# Mutating a helical minibinder against a gastropod Pol polyprotein

The target was the retrovirus-related Pol polyprotein from transposon opus, from Gastropoda, and the sequence used may be just one domain of it. The site was mostly helical, spanning a leucine-rich helix near the N-terminus and a later stretch that mixes hydrophobic and charged side chains.

Target sequence: MSQPQGESIQALLAALTSQLQSMTVQPNISAVSLKLPEFWTTSPEVWFARVEAQFGTKNISTDKTKYDYVVSALDVKTAEEVQDVLVNPPDANKYSVLKRALLKAFGKS

The binder was a 78-residue miniprotein with three helices.

Starting sequence: NMPEQLRRRAGRMSRRELLRLMLFLARMAIRQLRRLIKELRREAAGGDAEARAEERIAKINLRRLKKIERKVKRKLAQ

Here is the predicted structure of the unmutated complex.
């Protein structure tokens, strides 16, 4: 009857939860998620086509901005599959690298 | 609503899945907080003492979030 690892994760969860609640200016995590459709793991090519059309309509052309929008649209399971790009993004071509990783993980090549 | 959603998801997730969710959320919050700090610095440079105080608090929150992020990454590597 031991919970050493479970208690450590629960302590981190509690700390994260407390930190998120205490922030005076809360990041618009929900608003960012609501502005883009959630990533379609079953149809990633179609999802990218729709998102890129929206980038064009809204004049979003910067690599970093496109990357940030895509990251905001990923759920936990999807983010896991491309964790390396999220943890250590390249200095340039972040969007292209993330797009390729998502298509590799969920697309049919 | 975020804390309740997080607790609800945590009860249905494996330890590894939960750690990955925590990492994702920490990184989103860090990104937003860095943006806030940049704005507060600009206002503080203009002589706004309240912005300077808010910048200090935001930096403390950023440091705490980055500690949580590092600990979560370490557990994922195990």
């Amino acid at each position: 009857m031991s919970q050493p690892q479970g208690e450590s994760i629960q302590a981190l969860l509690a700390a994260l939860t407390s930190q998120l609640q205490s922030m005076t200016v809360q990041p618009n995590i929900s608003a960012v998620s609501l502005k883009l459709p959630e990533f379609w793991t079953t149809s990633p090519e179609v999802w990218f086509a729709r998102v890129e059309a929206q980038f064009g309509t809204k004049n979003i052309s910067t690599d970093k901005t496109k990357y940030d929008y895509v990251v905001s649209a990923l759920d936990v399971k999807t983010a896991e599959e491309v964790q390396d790009v999220l943890v250590n993004p390249p200095d340039a071509n972040k969007y292209s690298v993330l797009k390729r990783a998502l298509l590799k993980a969920f697309g049919k090549s | 609503n975020m804390p309740e959603q997080l607790r609800r998801r945590a009860g249905r997730m494996s330890r590894r899945e939960l750690l990955r969710l925590m990492l994702f959320l920490a990184r989103m919050a860090i990104r937003q907080l860095r943006r806030l700090i940049k704005e507060l610095r600009r206002e503080a440079a203009g002589g706004d003492a309240e912005a300077r105080a808010e910048e200090r608090i935001a930096k403390i929150n950023l440091r705490r979030l980055k500690k949580i992020e590092r600990k979560v990454k370490r557990k994922l590597a195990q």

All structures and binding outcomes here were computed, not measured. Each trial mutated the best design so far, called the reference, and was compared with it. Mutations always refer to the binder.

## Trial 1: N61W

N61W left predicted affinity about the same. The asparagine, on helix 3, had hydrogen-bonded to target Q19. The tryptophan variant could not be placed reliably, so what replaced that bond was unclear. The starting design remained the reference.

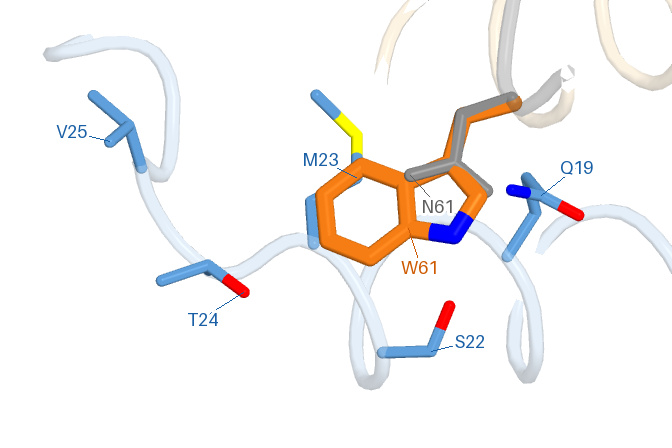
N61W overlaid on the earlier pose, with the old side chain gray, the new one orange and target Q19, S22, M23, T24 and V25 blue. Each close-up shows one of several predicted models, with close polar atoms joined by dashes; some don't hold up in repeat predictions, and the text doesn't count them.

## Trial 2: L21A+R31A

With L21A+R31A, predicted affinity increased, and the pair became the reference. On helix 2, L21 had lacked a stable partner, and A21 only grazed target V76 and E80. R31 gave up a salt bridge to target D68, while A31 packed against target V87 in a shifted pose.

Helix 1 gained contacts with target L20, V76 and A79 and lost one with Q21. Trimming side chains may have let the binder settle differently, though neither mutation was tested alone.

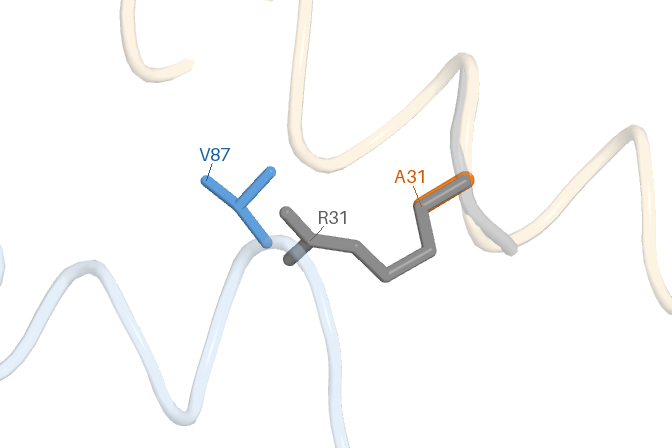
R31A beside target V87, with the old binder overlaid on the new pose.

## Trial 3: L19W

L19W came out behind in the prediction and was dropped. The helix 2 leucine had rested against target I9, and the variant gave no dependable pose. An indole may be too bulky for that aliphatic contact.

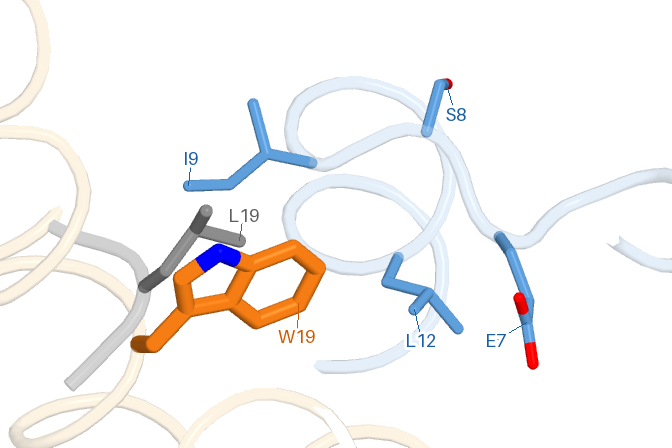
L19W with target E7, S8, I9 and L12.

## Trial 4: M2E+R20K

M2E+R20K made little difference to predicted affinity and was not kept. M2 on helix 1 had packed against target A79, and R20 on helix 2 had brushed target E80. Neither replacement held a contact.

As the pose moved, binder Q5 lost its hydrogen bond to the backbone of target V76, while binder R27 gained one to that of V87. Such gains and losses may have cancelled.

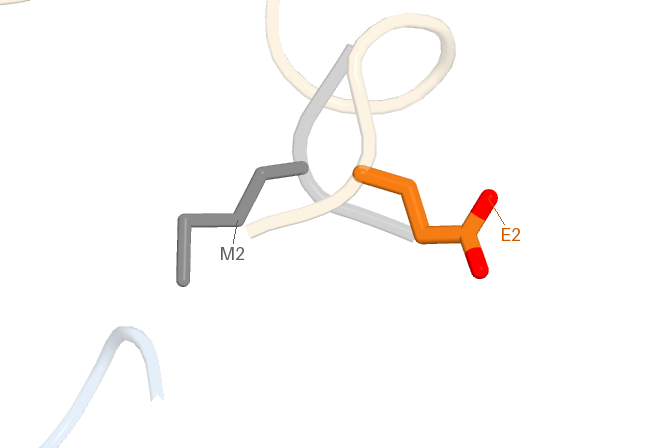
M2E, with the old binder overlaid on the new pose.

## Trial 5: F24M+K75H

F24M+K75H was predicted to boost binding greatly and became the reference. On helix 2, M24 kept the phenylalanine's contacts with target A79, E80 and Q83 but not L86 or V87. On helix 3, H75 preserved the hydrogen bond to the backbone of target E7 and the packing with I9, losing L12. Binder R35 also gained a salt bridge to target D68.

Flexible methionine may fit this helical surface better than a rigid ring, although the gain belongs to the pair.

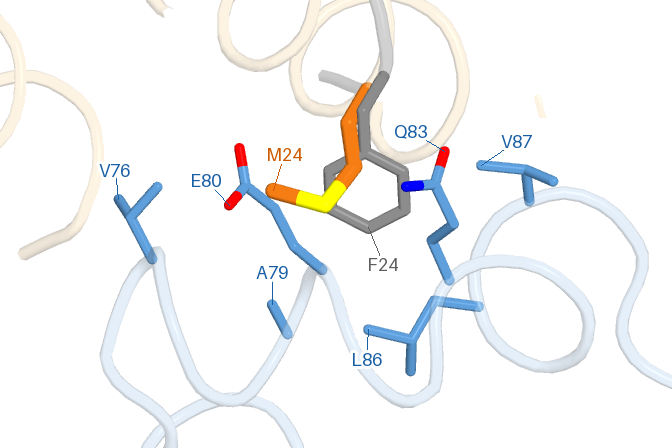
F24M with target V76, A79, E80, Q83, L86 and V87.

## Trial 6: L18I+H75R

Predicted affinity decreased sharply with L18I+H75R, so the reference stood. L18 on helix 2 had lain against target I9 and L13, and H75 had engaged target E7 and I9. The variant had no trustworthy pose. A β-branched isoleucine or a long arginine could each have disturbed the packing around target I9, but their effects could not be separated.

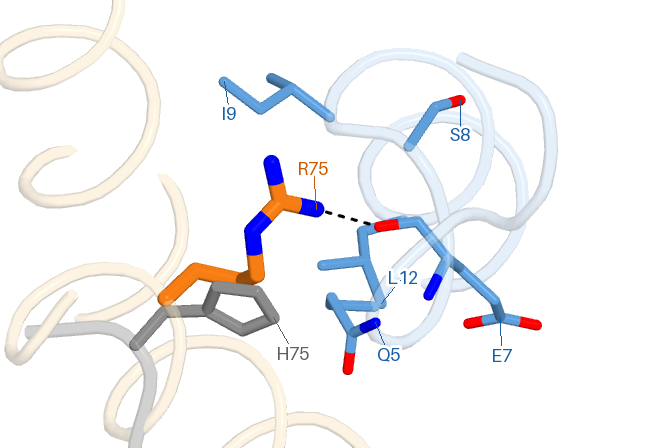
H75R with target Q5, E7, S8, I9 and L12.

## Trial 7: P3V

P3V came out ahead in the prediction and was carried forward. The proline, early in helix 1, had touched target T17 and L20, and valine added Q21. The pose shifted, giving binder R20 a salt bridge to target D84 and bringing binder R20 and L23 against target V87, while binder M2 and Q5 lost contacts.

This lone mutation may therefore have helped both through local packing and by reseating helix 2.

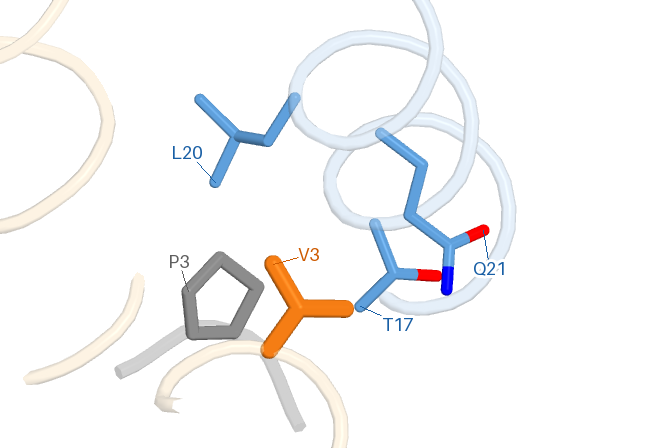
P3V with target T17, L20 and Q21, the old binder overlaid on the new pose.

## Trial 8: L36D

L36D was predicted to diminish binding severely and was discarded. The helix 2 leucine had packed against target L34, whereas aspartate found no lasting partner. The binder moved, and its R20 lost target D84 and V87. A short, charged side chain is costly to desolvate and was probably a poor substitute at this hydrophobic contact.

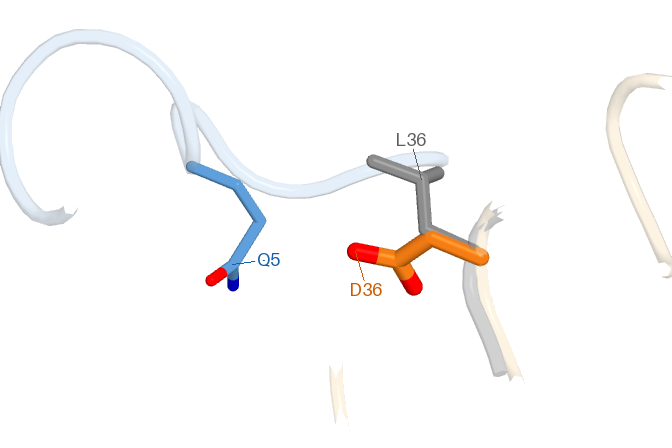
L36D with target Q5, the old binder overlaid on the new pose.

## Trial 9: N1S

Predicted affinity was essentially unchanged by N1S, which was not kept. Neither side chain at the binder's N-terminus engaged the target consistently, so there was probably little to gain or lose.

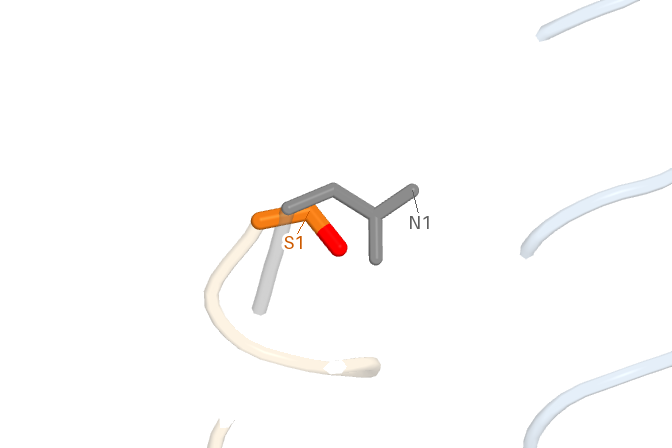
N1S in close-up.

## Trial 10: Q5S

Q5S came out level in the prediction, leaving the reference in place. By now this helix 1 glutamine had no persistent target contact, and serine made none either. Binder R35 lost a hydrogen bond to target Y69 at no evident cost.

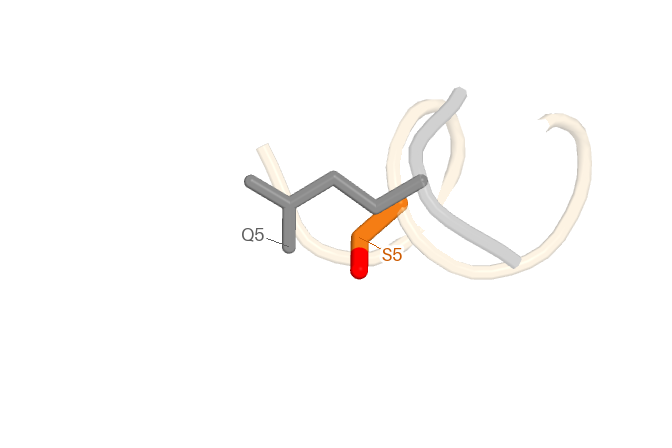
Q5S in close-up.

## Trial 11: A21V+N61G

With A21V+N61G, predicted affinity held steady, and the pair was set aside. Valine, like alanine, only skimmed target Q83. Glycine gave up the asparagine's hydrogen bond to target Q19 and its packing with M23. As with N61W, this suggested that the bond was dispensable.

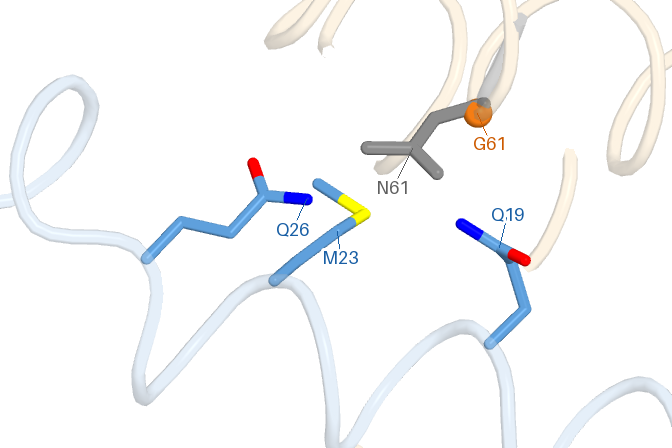
N61G with target Q19, M23 and Q26.

## Trial 12: L65R

Predicted affinity was lower with L65R, and leucine stayed. On helix 3, arginine retained the packing with target Q19 and M23 and added a hydrogen bond to S22. Elsewhere some packing was gained, but binder A31 lost target S72, and hydrogen bonds to target Q19 and Y69 disappeared.

The contacts alone did not explain the result. Placing a charge against target M23 may have cost more than the new bond returned.

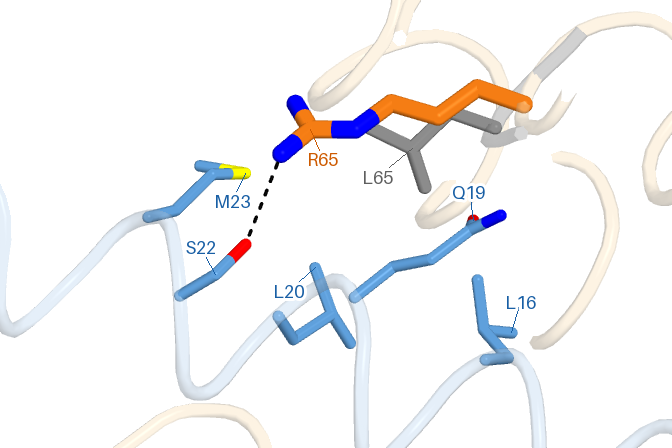
L65R with target L16, Q19, L20, S22 and M23.

## Trial 13: L25W+R35A

L25W+R35A roughly tied with the reference in the prediction and was not adopted. On helix 2, tryptophan met target V76 as leucine had. A35 still touched target Y69 but lost the arginine's hydrogen bond to it and the packing with target L36.

It also removed a positive charge from beside target K58, a relief that may have offset those losses.

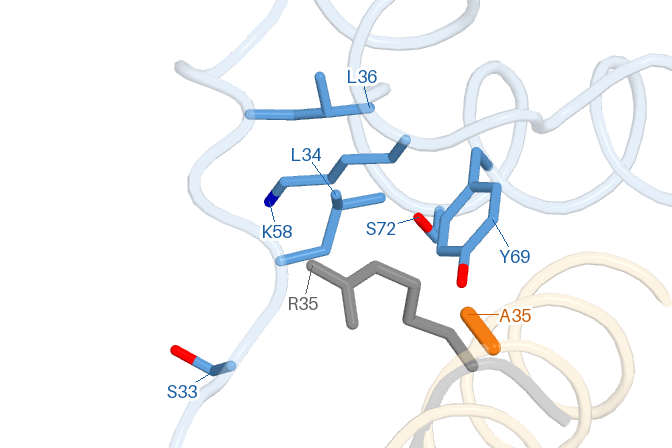
R35A with target S33, L34, L36, K58, Y69 and S72.

## Trial 14: L6A+E43R

L6A+E43R came out far behind in the prediction and was dropped. L6 on helix 1 had packed against target L13, while alanine merely grazed T17. The pose changed, and binder R20 lost target D84 and V87.

Position 43 on helix 2 had no stable target contact in either form. That makes the missing leucine the likelier cause, though the charge reversal could have contributed.

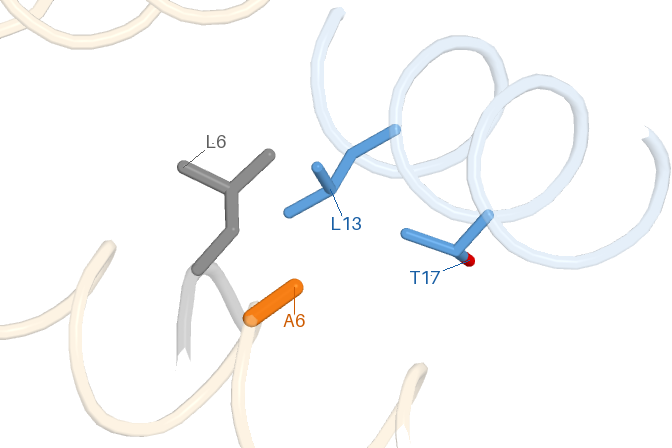
L6A with target L13 and T17, the old binder overlaid on the new pose.

## Trial 15: K71R

K71R had no appreciable effect on predicted affinity, so lysine remained. On helix 3, arginine kept the contact with target L12 and added a salt bridge to E7. Ion pairs compete with water, which may explain why this one brought so little.

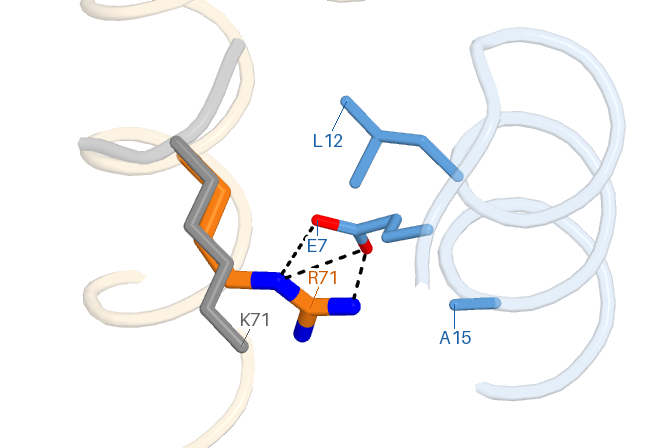
K71R with target E7, L12 and A15.

## Trial 16: M24Q+Q32N

For M24Q+Q32N, predicted affinity was much lower, and the reference stood. On helix 2, M24 had covered target A79, E80, Q83 and L86, and Q32 had met target S72. Neither replacement held a contact, and the pose shifted.

Glutamine is close to methionine in size but polar, and asparagine is a methylene shorter than glutamine. Lost hydrophobicity, lost reach or both could have been responsible.

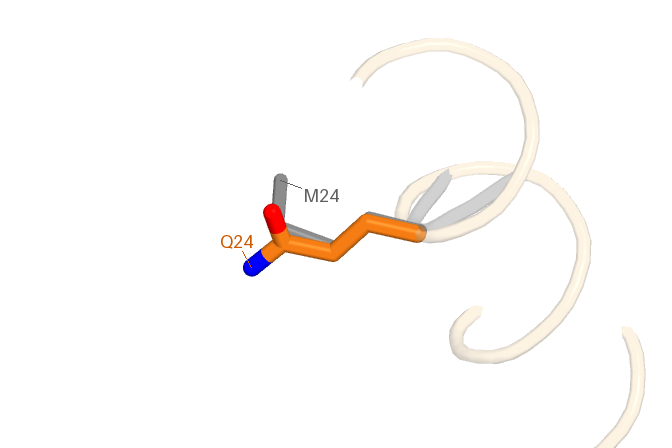
M24Q, with the old binder overlaid on the new pose.

## Trial 17: A29Y+K71L

A29Y+K71L left predicted affinity about where it was and was not kept. On helix 2, tyrosine packed against target L20 and M23, which alanine had scarcely reached. L71 maintained the contact with target L12. Binder L65 and H75 lost packing with target Q19 and I9, respectively, perhaps cancelling any benefit from the ring.

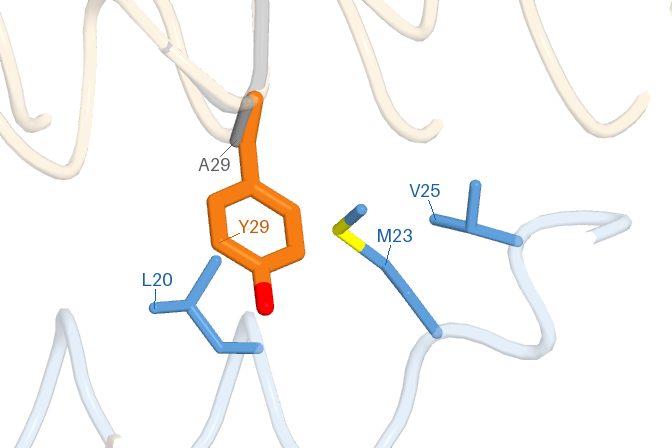
A29Y with target L20, M23 and V25.

## Trial 18: N61V+H75K

N61V+H75K came out even in the prediction, and the reference was retained. Valine lost the hydrogen bond to target Q19 and made only glancing contacts. The restored lysine hydrogen-bonded to the backbone of target E7 and added S8 to the histidine's contacts with I9 and L12.

This hinted that F24M had mattered more than K75H in trial 5, although neither was isolated.

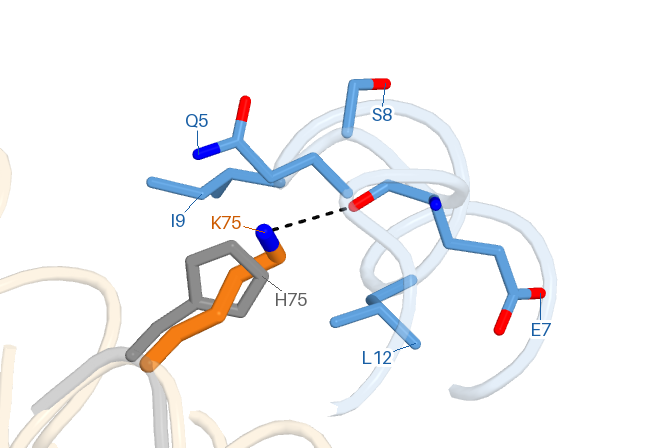
H75K with target Q5, E7, S8, I9 and L12.

## Trial 19: A31L

A31L decreased predicted affinity steeply and was rejected. Alanine had sat against target D68, V71 and S72, and leucine kept only D68 and V71. Binder Q32 also lost target S72, and binder R34 lost its salt bridge to target D68. The larger side chain probably wedged the helices apart, consistent with the earlier gain when R31A arrived alongside L21A.

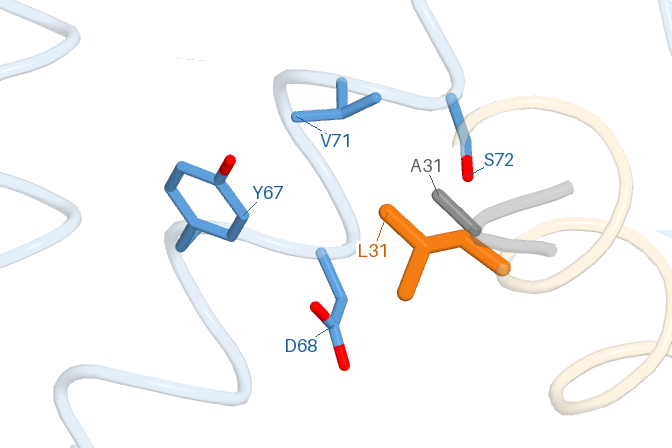
A31L with target Y67, D68, V71 and S72.

## P3V+L21A+F24M+R31A+K75H

The best design was the reference established in trial 7, carrying P3V+L21A+F24M+R31A+K75H. Its predicted affinity was far higher than that of the starting design, and its interface was modelled with confidence.

Final sequence: NMVEQLRRRAGRMSRRELLRAMLMLARMAIAQLRRLIKELRREAAGGDAEARAEERIAKINLRRLKKIERKVKRHLAQ

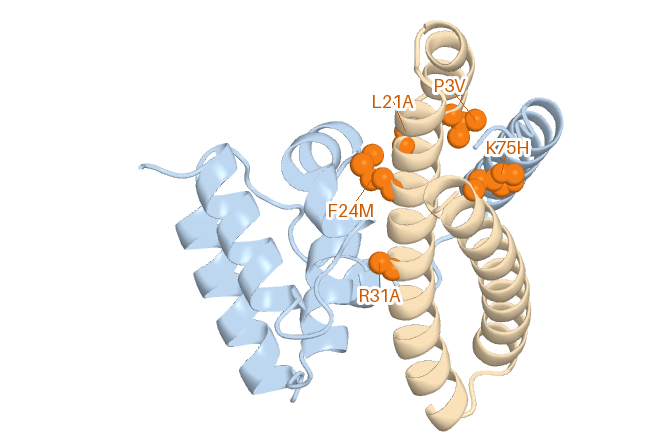
The final complex, with the target pale blue, the binder pale orange and the side chains that differ from the start as orange spheres.

## What this target wants from a binder

The predictions favor hydrophobic packing along the target's N-terminal helix, from I9 to M23. Binder V3, L6, L18, L19, M22, L65 and I68 supplied much of it, although M22 and I68 were never mutated. Valine was preferred to proline at position 3, and leucine looks the safest choice at 6, 18, 19 and 65.

On binder helix 2, they favor methionine at 24 against target A79, E80, Q83 and L86, a small residue at 31 against target D68, V71 and S72, and leucine at 36 against target L34. Glutamine at 32 is worth retaining, with the caveat that the evidence for 6, 18, 24 and 32 came from paired mutations. Salt bridges from binder R20 and R34 to target D84 and D68 accompanied this packing.

Binder positions 1, 5, 61 and 71 tolerated the substitutions tried, and an extra polar contact was no guarantee of higher predicted affinity. The predictions argue against added bulk at 19 or 31, charge at 36 or 65 and, more tentatively, a truncated side chain at 6 or a polar one at 24.